User: The target is an SRPBCC family protein from Alphaproteobacteria, and the binder is a 94-residue minibinder.
Target sequence: MKGAIMDVEVSVIIPFAAEKVWTLVGGFNLLPAISSGCVTSTLEDGGRVRVLTNKDGSILWERMLSFDDAARQLSYLITDSKGFSSAYDVGYIGTVKVCEKDKHTAIFLYKGDFEPTPGTTVEAARAAVNAFAQDCAKGIERVLQRLEKR
Starting binder sequence: GKTPEEFYKELVKDEPDPKLKALLINVMQVSPLTKEQVQEIRQIVKDGKKQGDEIEKKRAYVDKKFTEFGEKFKINKGEIKAAILQTKKAFFSN

Co-folded model of the target and the binder:
């Protein structure tokens, strides 16, 4: 348990074309639209940092580490936090990728690389990452349903 | 001008270990480092490999030394934790 290194991968199928899903996921400032726990996002440092305020009052600073539009992939690092109490904290590396399953269906891939906060079990850490990914996938689908009016 | 990656490759061009070279480039993309700081990270990795046969002892050494390194050079804690994670994955994982 001590010194655990987490590499948690979550895959969610979204019934929308990968290009449409990536339009939301690849918008670094768009997290409040897809994550139910996130209230605001403000960009700093020329768009390389997003500062998130969450419903519980916590604040996260997340810096983009990589962005590859062709691969539909980005990654980020939690550099700072305030009031954030979670299975993970500063040092967390998140990776998001959108893959095409078929013409009308995407695979939303999310990965968290981190060491759990003290007292967090492996099971709780895995569940926290999975819950975040599932919540975002639901938000993506909800937004796209409204925009497409299918 | 020179991309950050081109600059970092020049700083570590003499590093014969490709895993260590890649690690140093990755760490520098997160936290720009001086030549002195690169040399200290090399030493941390080298000494970590010598911490006996138990992986947890090697990882504890890395935790301690990178934390001290971050305090010494006033590097952001999140950046240091990312460097620790990357180092453990590259050299000190099962």
């Amino acid at each position: 348990m001590k010194g655990a290194i987490m590499d948690v991968e979550v895959s969610v199928i979204i019934p929308f074309a990968a290009e449409k899903v990536w339009t939301l996921v690849g918008g670094f400032n768009l997290l409040p639209a897809i994550s139910s726990g996130c209230v605001t996002s403000t960009l700093e440092d020329g768009g390389r940092v997003r500062v998130l305020t969450n419903k519980d009052g916590s604040i996260l600073w997340e810096r983009m580490l990589s962005f590859d539009d062709a691969a539909r992939q980005l990654s980020y690092l939690i550099t700072d936090s305030k009031g954030f109490s979670s299975a993970y904290d500063v040092g967390y590396i998140g990776t998001v990728k959108v893959c095409e399953k078929d013409k009308h269906t995407a695979i939303f891939l999310y990965k968290g690389d981190f060491e759990p906060t003290p007292g967090t079990t492996v099971e709780a850490a895995r569940a926290a990452v999975n819950a975040f990914a599932q919540d975002c996938a639901k938000g993506i689908e909800r937004v796209l349903q409204r925009l497409e009016k299918r | 001008g020179k991309t950050p990656e081109e600059f970092y490759k020049e700083l570590v061009k003499d590093e014969p270990d490709p895993k260590l070279k890649a690690l140093l480039i990755n760490v520098m993309q997160v936290s720009p480092l001086t030549k002195e700081q690169v040399q200290e990270i090399r030493q941390i990795v080298k000494d970590g490999k010598k911490q006996g046969d138990e992986i947890e002892k090697k990882r504890a050494y890395v935790d301690k030394k990178f934390t001290e390194f971050g305090e010494k050079f006033k590097i952001n804690k999140g950046e240091i934790k990312a460097a620790i994670l990357q180092t453990k994955k590259a050299f000190f994982s099962n």
Both the structures and the binding outcomes come from a computational model scoring predicted interfaces; none of it is measured.

User: Take the starting design as the template, meaning the best design so far. On its helix 5, A82 rests against the target's L77, and I84 just reaches the target's E115. Gain, loss or no change from A82S/I84E?

Model: Loss, and a large one by prediction. Neither new side chain gets a placement the model trusts. E84 would bring a negative charge towards the target's E115, which probably hurts, but the pair can't be separated. The template stays as it was.

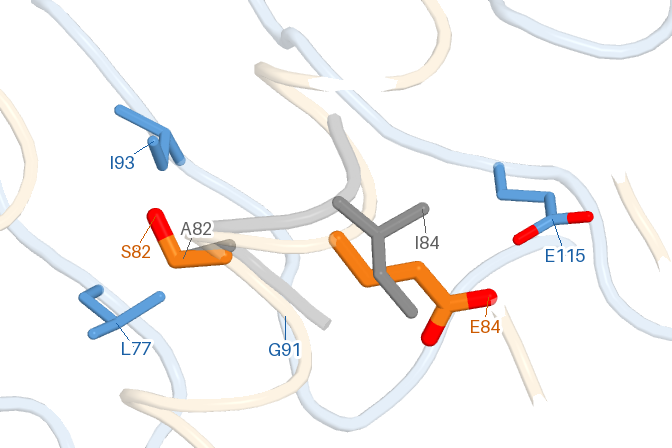
A82S and I84E, with old side chains gray, new ones orange and the target's L77, G91, I93 and E115 in blue. In every panel, a dashed line is a polar contact in that particular model; some don't hold up in repeat predictions, and the text doesn't count them.

User: Q29, on helix 2, has no steady contact with the target. With the Q29I variant, does the binder become less sticky toward the target?

Model: Yes, much less sticky, according to the prediction. I29 has no reliable placement, and since Q29 wasn't holding the target, the contacts don't explain the drop. The template keeps Q29.

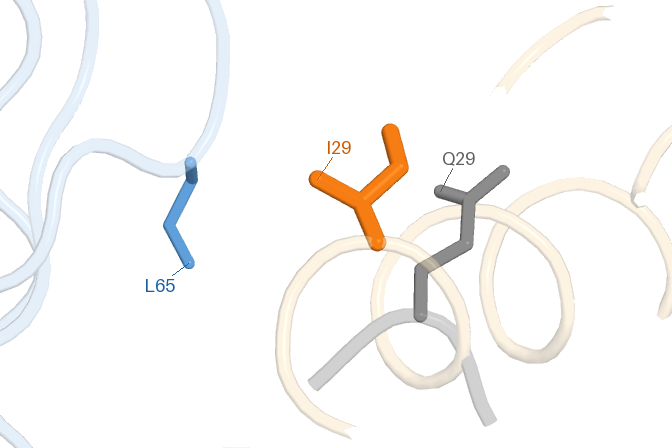
Q29I, shown with the target's L65.

User: G78, near the start of helix 5, lightly touches the target's L77, I78, T79, V90 and G91. Could I trouble you to assess whether G78K turns this into a better or a worse binder?

Model: A much worse binder, as predicted. The model can't place K78 with confidence. Glycine has no side chain, so a long, charged lysine probably crowds a spot where the two proteins run close. G78 stays.

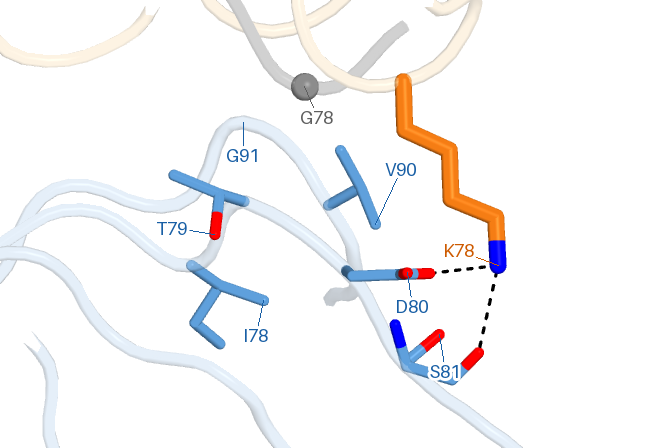
G78K, shown with the target's I78, T79, D80, S81, V90 and G91.

User: F66 sits on helix 4 and makes no steady contact with the target. Suppose F66L were introduced. What would happen to binding?

Model: It would probably weaken a great deal, on the model's reckoning. L66 has no dependable pose, and no target contact accounts for the loss. Leucine lacks phenylalanine's aromatic ring, so the binder's own packing may suffer, but that is a guess. The template is unchanged.

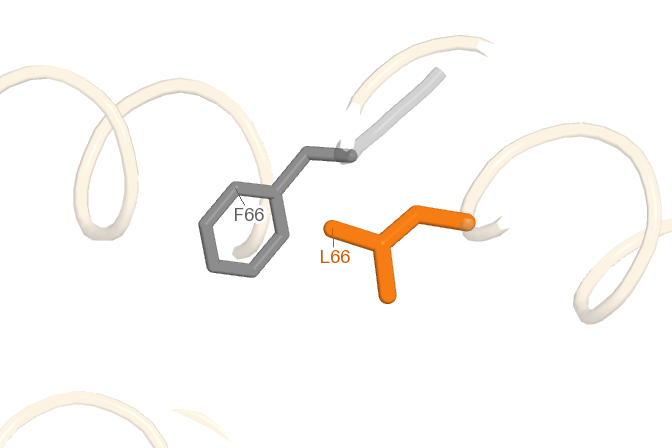
F66L; no target residue is close enough to be drawn.

User: E79, on helix 5, forms a salt bridge with the target's R63. Does E79P make the binder stickier to the target?

Model: No, far less sticky in the prediction. P79 only grazes the target's T79, and the salt bridge is gone. Nearby, the binder's N76 also loses its hydrogen bond to the backbone of T79 and its packing there. Proline carries no charge to offer R63 and fits poorly within a helix, which likely explains the damage. E79 remains.

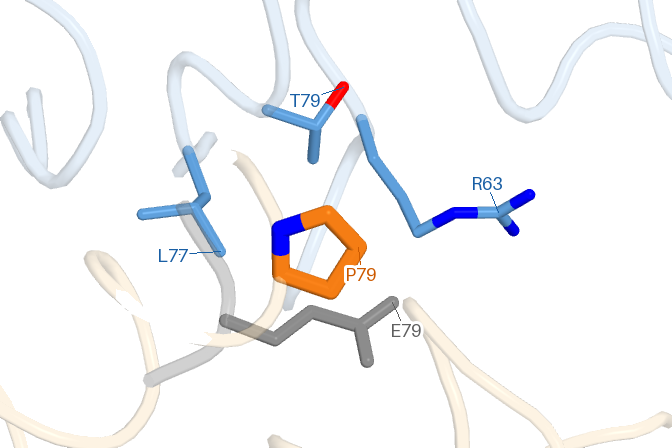
E79P, shown with the target's R63, L77 and T79.

User: L85, further along helix 5, packs on the target's D113 and F114. Does L85D undermine what the template already does well?

Model: Yes, the model expects it to undermine it badly. D85 has no trusted placement. The likely trouble is a negative charge swapped in for an apolar side chain, right beside the target's own negative D113. L85 stays.

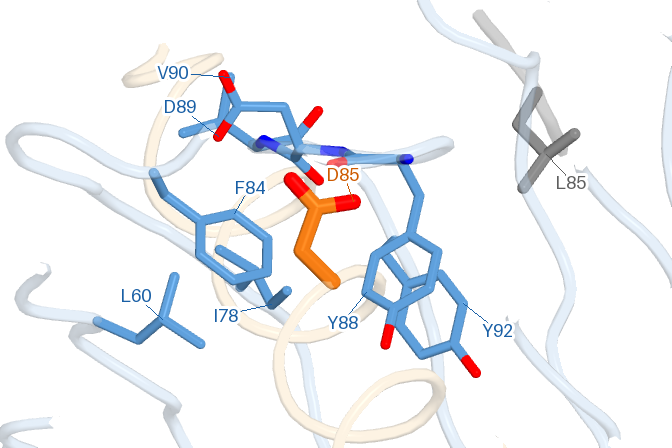
L85D laid onto the earlier design's pose, with the target's L60, I78, F84, Y88, D89, V90 and Y92.

User: K89, towards the end of helix 5, packs on the target's I5 and forms a salt bridge with its D113, though it also lies near the like-charged K111. Gain, loss or no change from K89F?

Model: A large predicted loss. F89 isn't confidently placed. Phenylalanine could still meet I5, but it has no charge to pair with D113, and that is the probable cost. The template keeps K89.

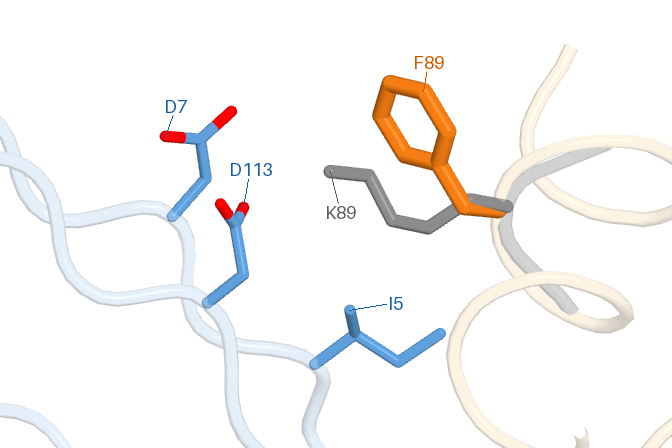
K89F laid onto the earlier design's pose, with the target's I5, D7 and D113.

User: K81, on helix 5, packs along the target's V90. With K81M, does the binder become less sticky?

Model: Yes, by a wide margin in the model. M81 lacks a reliable pose. Methionine is apolar and should suit V90, so the listed contacts don't explain the result. K81 stays.

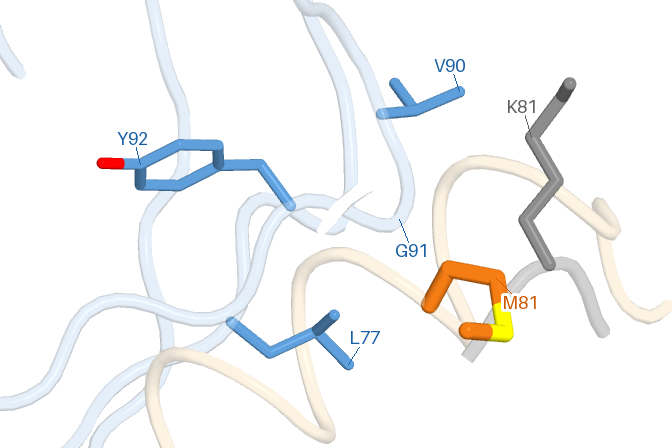
K81M laid onto the earlier design's pose, with the target's L77, V90, G91 and Y92.

User: Now three substitutions on helix 5: K81Y/L85M/K88M. K81 packs on the target's V90 and L85 on its D113 and F114, while K88 packs on I5 and E115 and forms a salt bridge with E115. Is this a better or a worse binder?

Model: A much worse one, by prediction. None of the three new side chains is placed with confidence. Losing K88's positive charge opposite E115 is a plausible part of it, but the variant can't say which substitution matters most. None is carried forward.

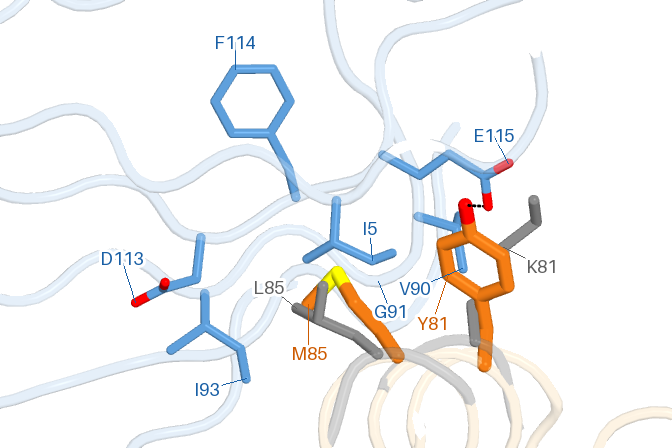
K81Y and L85M, shown with the target's I5, V90, G91, I93, D113, F114 and E115.

User: Back to K89, with its packing on the target's I5 and its salt bridge to D113. Suppose K89Q were introduced. What would happen?

Model: Binding would probably weaken sharply, the model suggests. Q89 has no trusted pose. Glutamine is polar but uncharged, so like phenylalanine it can't form the salt bridge with D113. K89 stays.

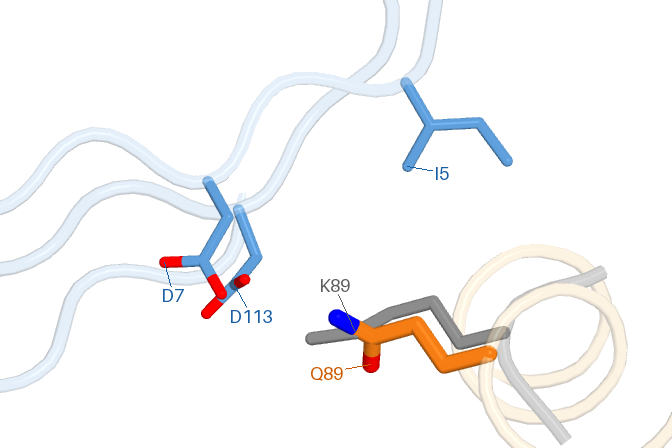
K89Q laid onto the earlier design's pose, with the target's I5, D7 and D113.

User: Next is F7R/Q29I. F7, on helix 1, and Q29, on helix 2, both lack steady target contacts. Does this pair make the binder stickier?

Model: Yes, stickier, in the model's estimate. I29 now lightly touches the target's R63 and L65, while R7 still makes no steady contact. Q29I alone was predicted to do badly, so it can't take the credit by itself; how R7 might help isn't visible in the contacts. Both substitutions join the template.

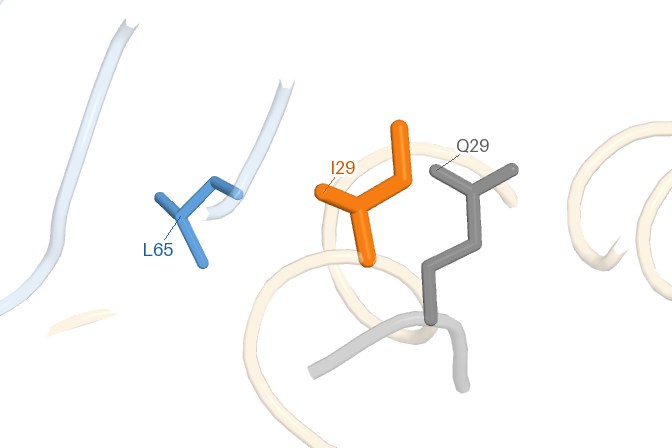
Q29I, shown with the target's L65.

User: In this template, I29 brushes the target's R63 and L65, and A82 packs on its I93. Does I29K/A82T undermine what the template does well?

Model: Yes, heavily, by prediction. K29 has no steady contact, T82 still packs on I93, and the binder's N76 loses a hydrogen bond to the target's D80. A lysine near the positive R63 is probably unwelcome, though the two changes aren't separated. I29 and A82 stay.

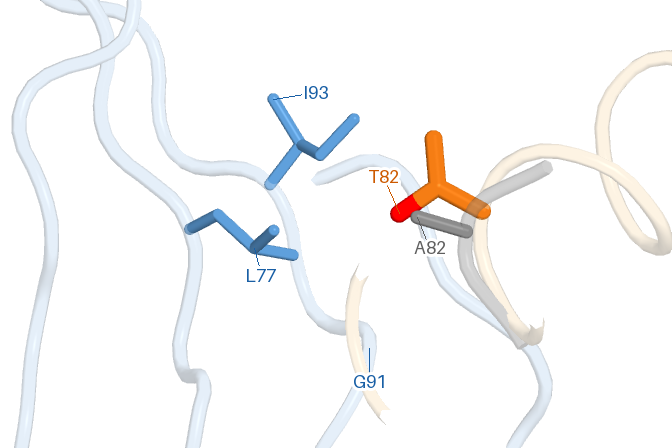
A82T, shown with the target's L77, G91 and I93.

User: What about I29V/L85Y/Q86N? I29 touches the target's R63 and L65 lightly, L85 packs on I5, D113 and F114, and Q86, on helix 5, just reaches I93. Gain, loss or no change?

Model: Loss, again a large one in the model. No new side chain has a dependable placement. Tyrosine is bulkier than leucine and may not fit at 85, but with three changes at once that remains tentative. The template is unchanged.

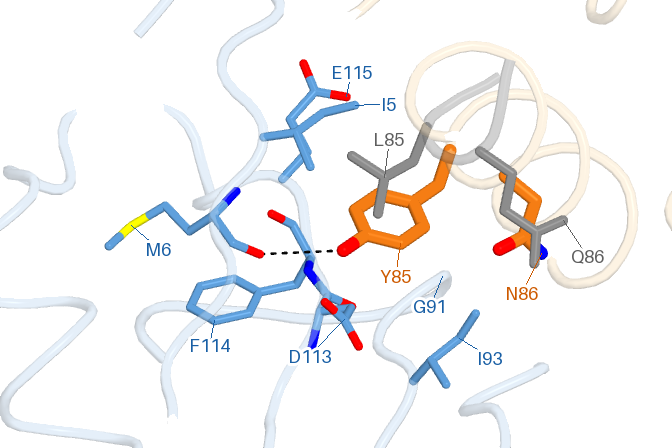
L85Y and Q86N, shown with the target's I5, M6, G91, I93, D113, F114 and E115.

User: V30, on helix 2, makes a hydrogen bond through its backbone to the target's R63 and packs on L65. With V30I, does the binder become less sticky?

Model: No, it is predicted to become stickier. I30 keeps the backbone hydrogen bond to R63 and now packs on the target's I93 rather than L65, while the binder's A82 gains packing on G91. Isoleucine's larger apolar side chain probably helps it meet I93. This is a single substitution, so the gain is its own, and I30 enters the template.

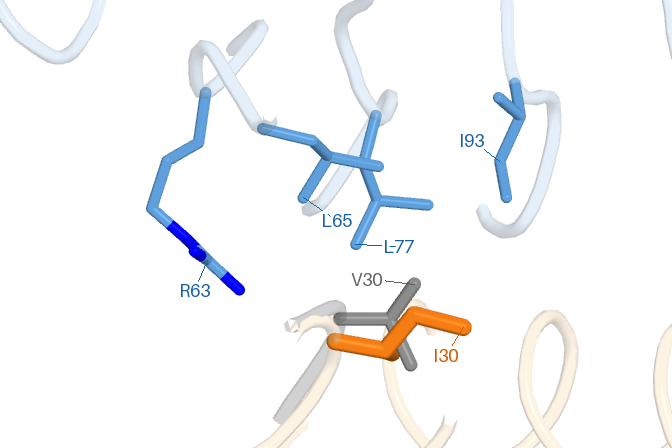
V30I, shown with the target's R63, L65, L77 and I93.

User: Consider G48A/F73Y/Q86L. G48, on helix 3, and F73, on helix 4, have no steady target contact; Q86 only brushes the target's I93. A better or a worse binder?

Model: A better binder, as modelled. L86 packs on I93, and A82 gains packing on the target's L77, though L85 gives up its contact with I5. A48 and Y73 still touch nothing steadily. An apolar leucine suits I93, a likely contributor, but the three aren't tested apart. All three are carried forward.

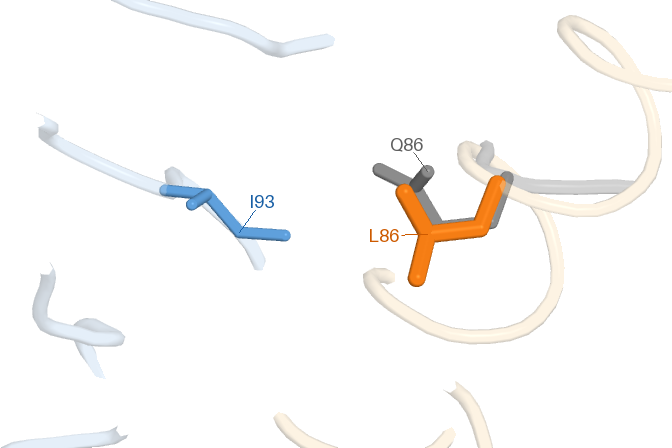
Q86L, shown with the target's I93.

User: Suppose R59A/N76E/K89L were introduced. R59, on helix 4, hydrogen-bonds to the backbone of the target's G3 and packs on I5. N76, in the loop before helix 5, hydrogen-bonds to the backbone of T79, packs on T79 and hydrogen-bonds to D80. K89 packs on I5 and now has salt bridges with both D7 and D113.

Model: Binding would probably weaken greatly, by the model's account. None of the new side chains is confidently placed. L89 can't form either salt bridge, in line with the losses predicted for K89F and K89Q, but the shares of A59 and E76 remain unknown. The template stays.

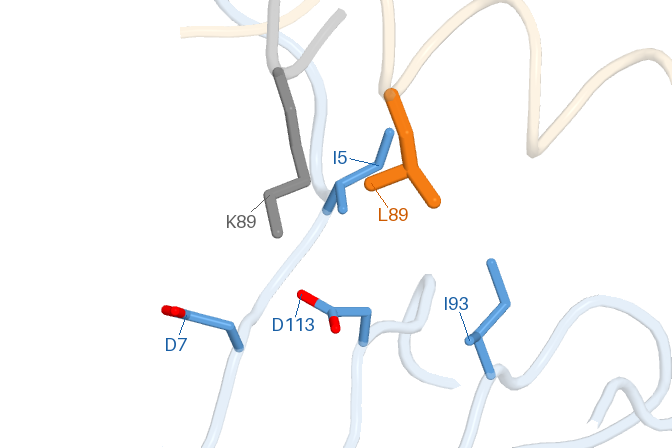
K89L, shown with the target's I5, D7, I93 and D113.

User: And I30L/R59G/N76D? I30 has its backbone hydrogen bond to the target's R63, R59 holds G3 and I5, and N76 holds T79 and D80. Is this variant stickier?

Model: No, far less sticky, the prediction says. L30 keeps the bond to R63 and packs on L65, but G59 has no steady contact and D76 merely grazes T79. L85 regains I5, while A82 loses G91 and K88 loses its packing on E115. Trading away the contacts of R59 and N76 is the likely cost, with the blame unshared between them. None is carried forward.

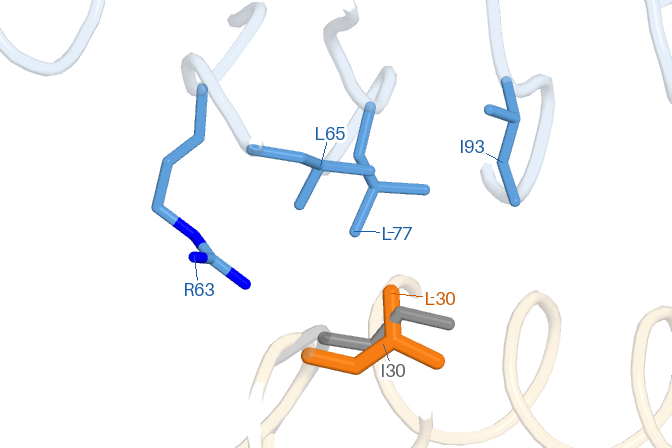
I30L, shown with the target's R63, L65, L77 and I93.

User: Which design is the overall best, then?

Model: The template that carries F7R, Q29I, V30I, G48A, F73Y and Q86L, predicted to be far better than the starting design.
Final binder sequence: GKTPEERYKELVKDEPDPKLKALLINVMIISPLTKEQVQEIRQIVKDAKKQGDEIEKKRAYVDKKFTEFGEKYKINKGEIKAAILLTKKAFFSN

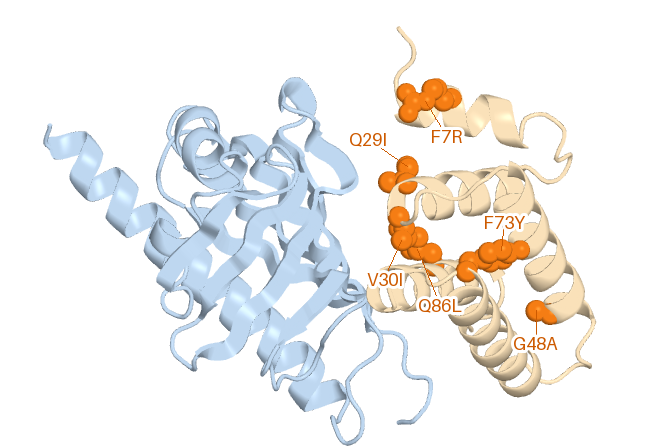
The whole final complex, target pale blue and binder pale orange, with the side chains that differ from the start as orange spheres.

User: What does this target want from a binder?

Model: The predictions favor a helix 5 that matches charge with charge and apolar with apolar. K89 should stay positive for the target's D7 and D113: phenylalanine and glutamine each fail alone, and leucine fails in company. E79 should stay acidic for R63, and proline is to be avoided there. K88 pairs with E115, though its loss was only tried alongside others. L85 should stay apolar beside D113 and F114; aspartate fails alone, while methionine and tyrosine appear only in losing combinations. Leucine at 86 seems to suit I93, and small A82 sits well among L77, G91 and I93, both with some doubt because their changes came in groups. G78 should stay small, and K81 is best kept, for reasons the contacts don't show.

On helix 2, isoleucine at 30 is the clearest single gain. Isoleucine at 29 is favored only together with R7, and lysine there looks risky near R63. R59 and N76 appear worth keeping for their hydrogen bonds, to G3 and to T79 and D80, though they were only ever changed together. Finally, a residue away from the target isn't free to change: F66L is predicted to be costly without touching the target at all.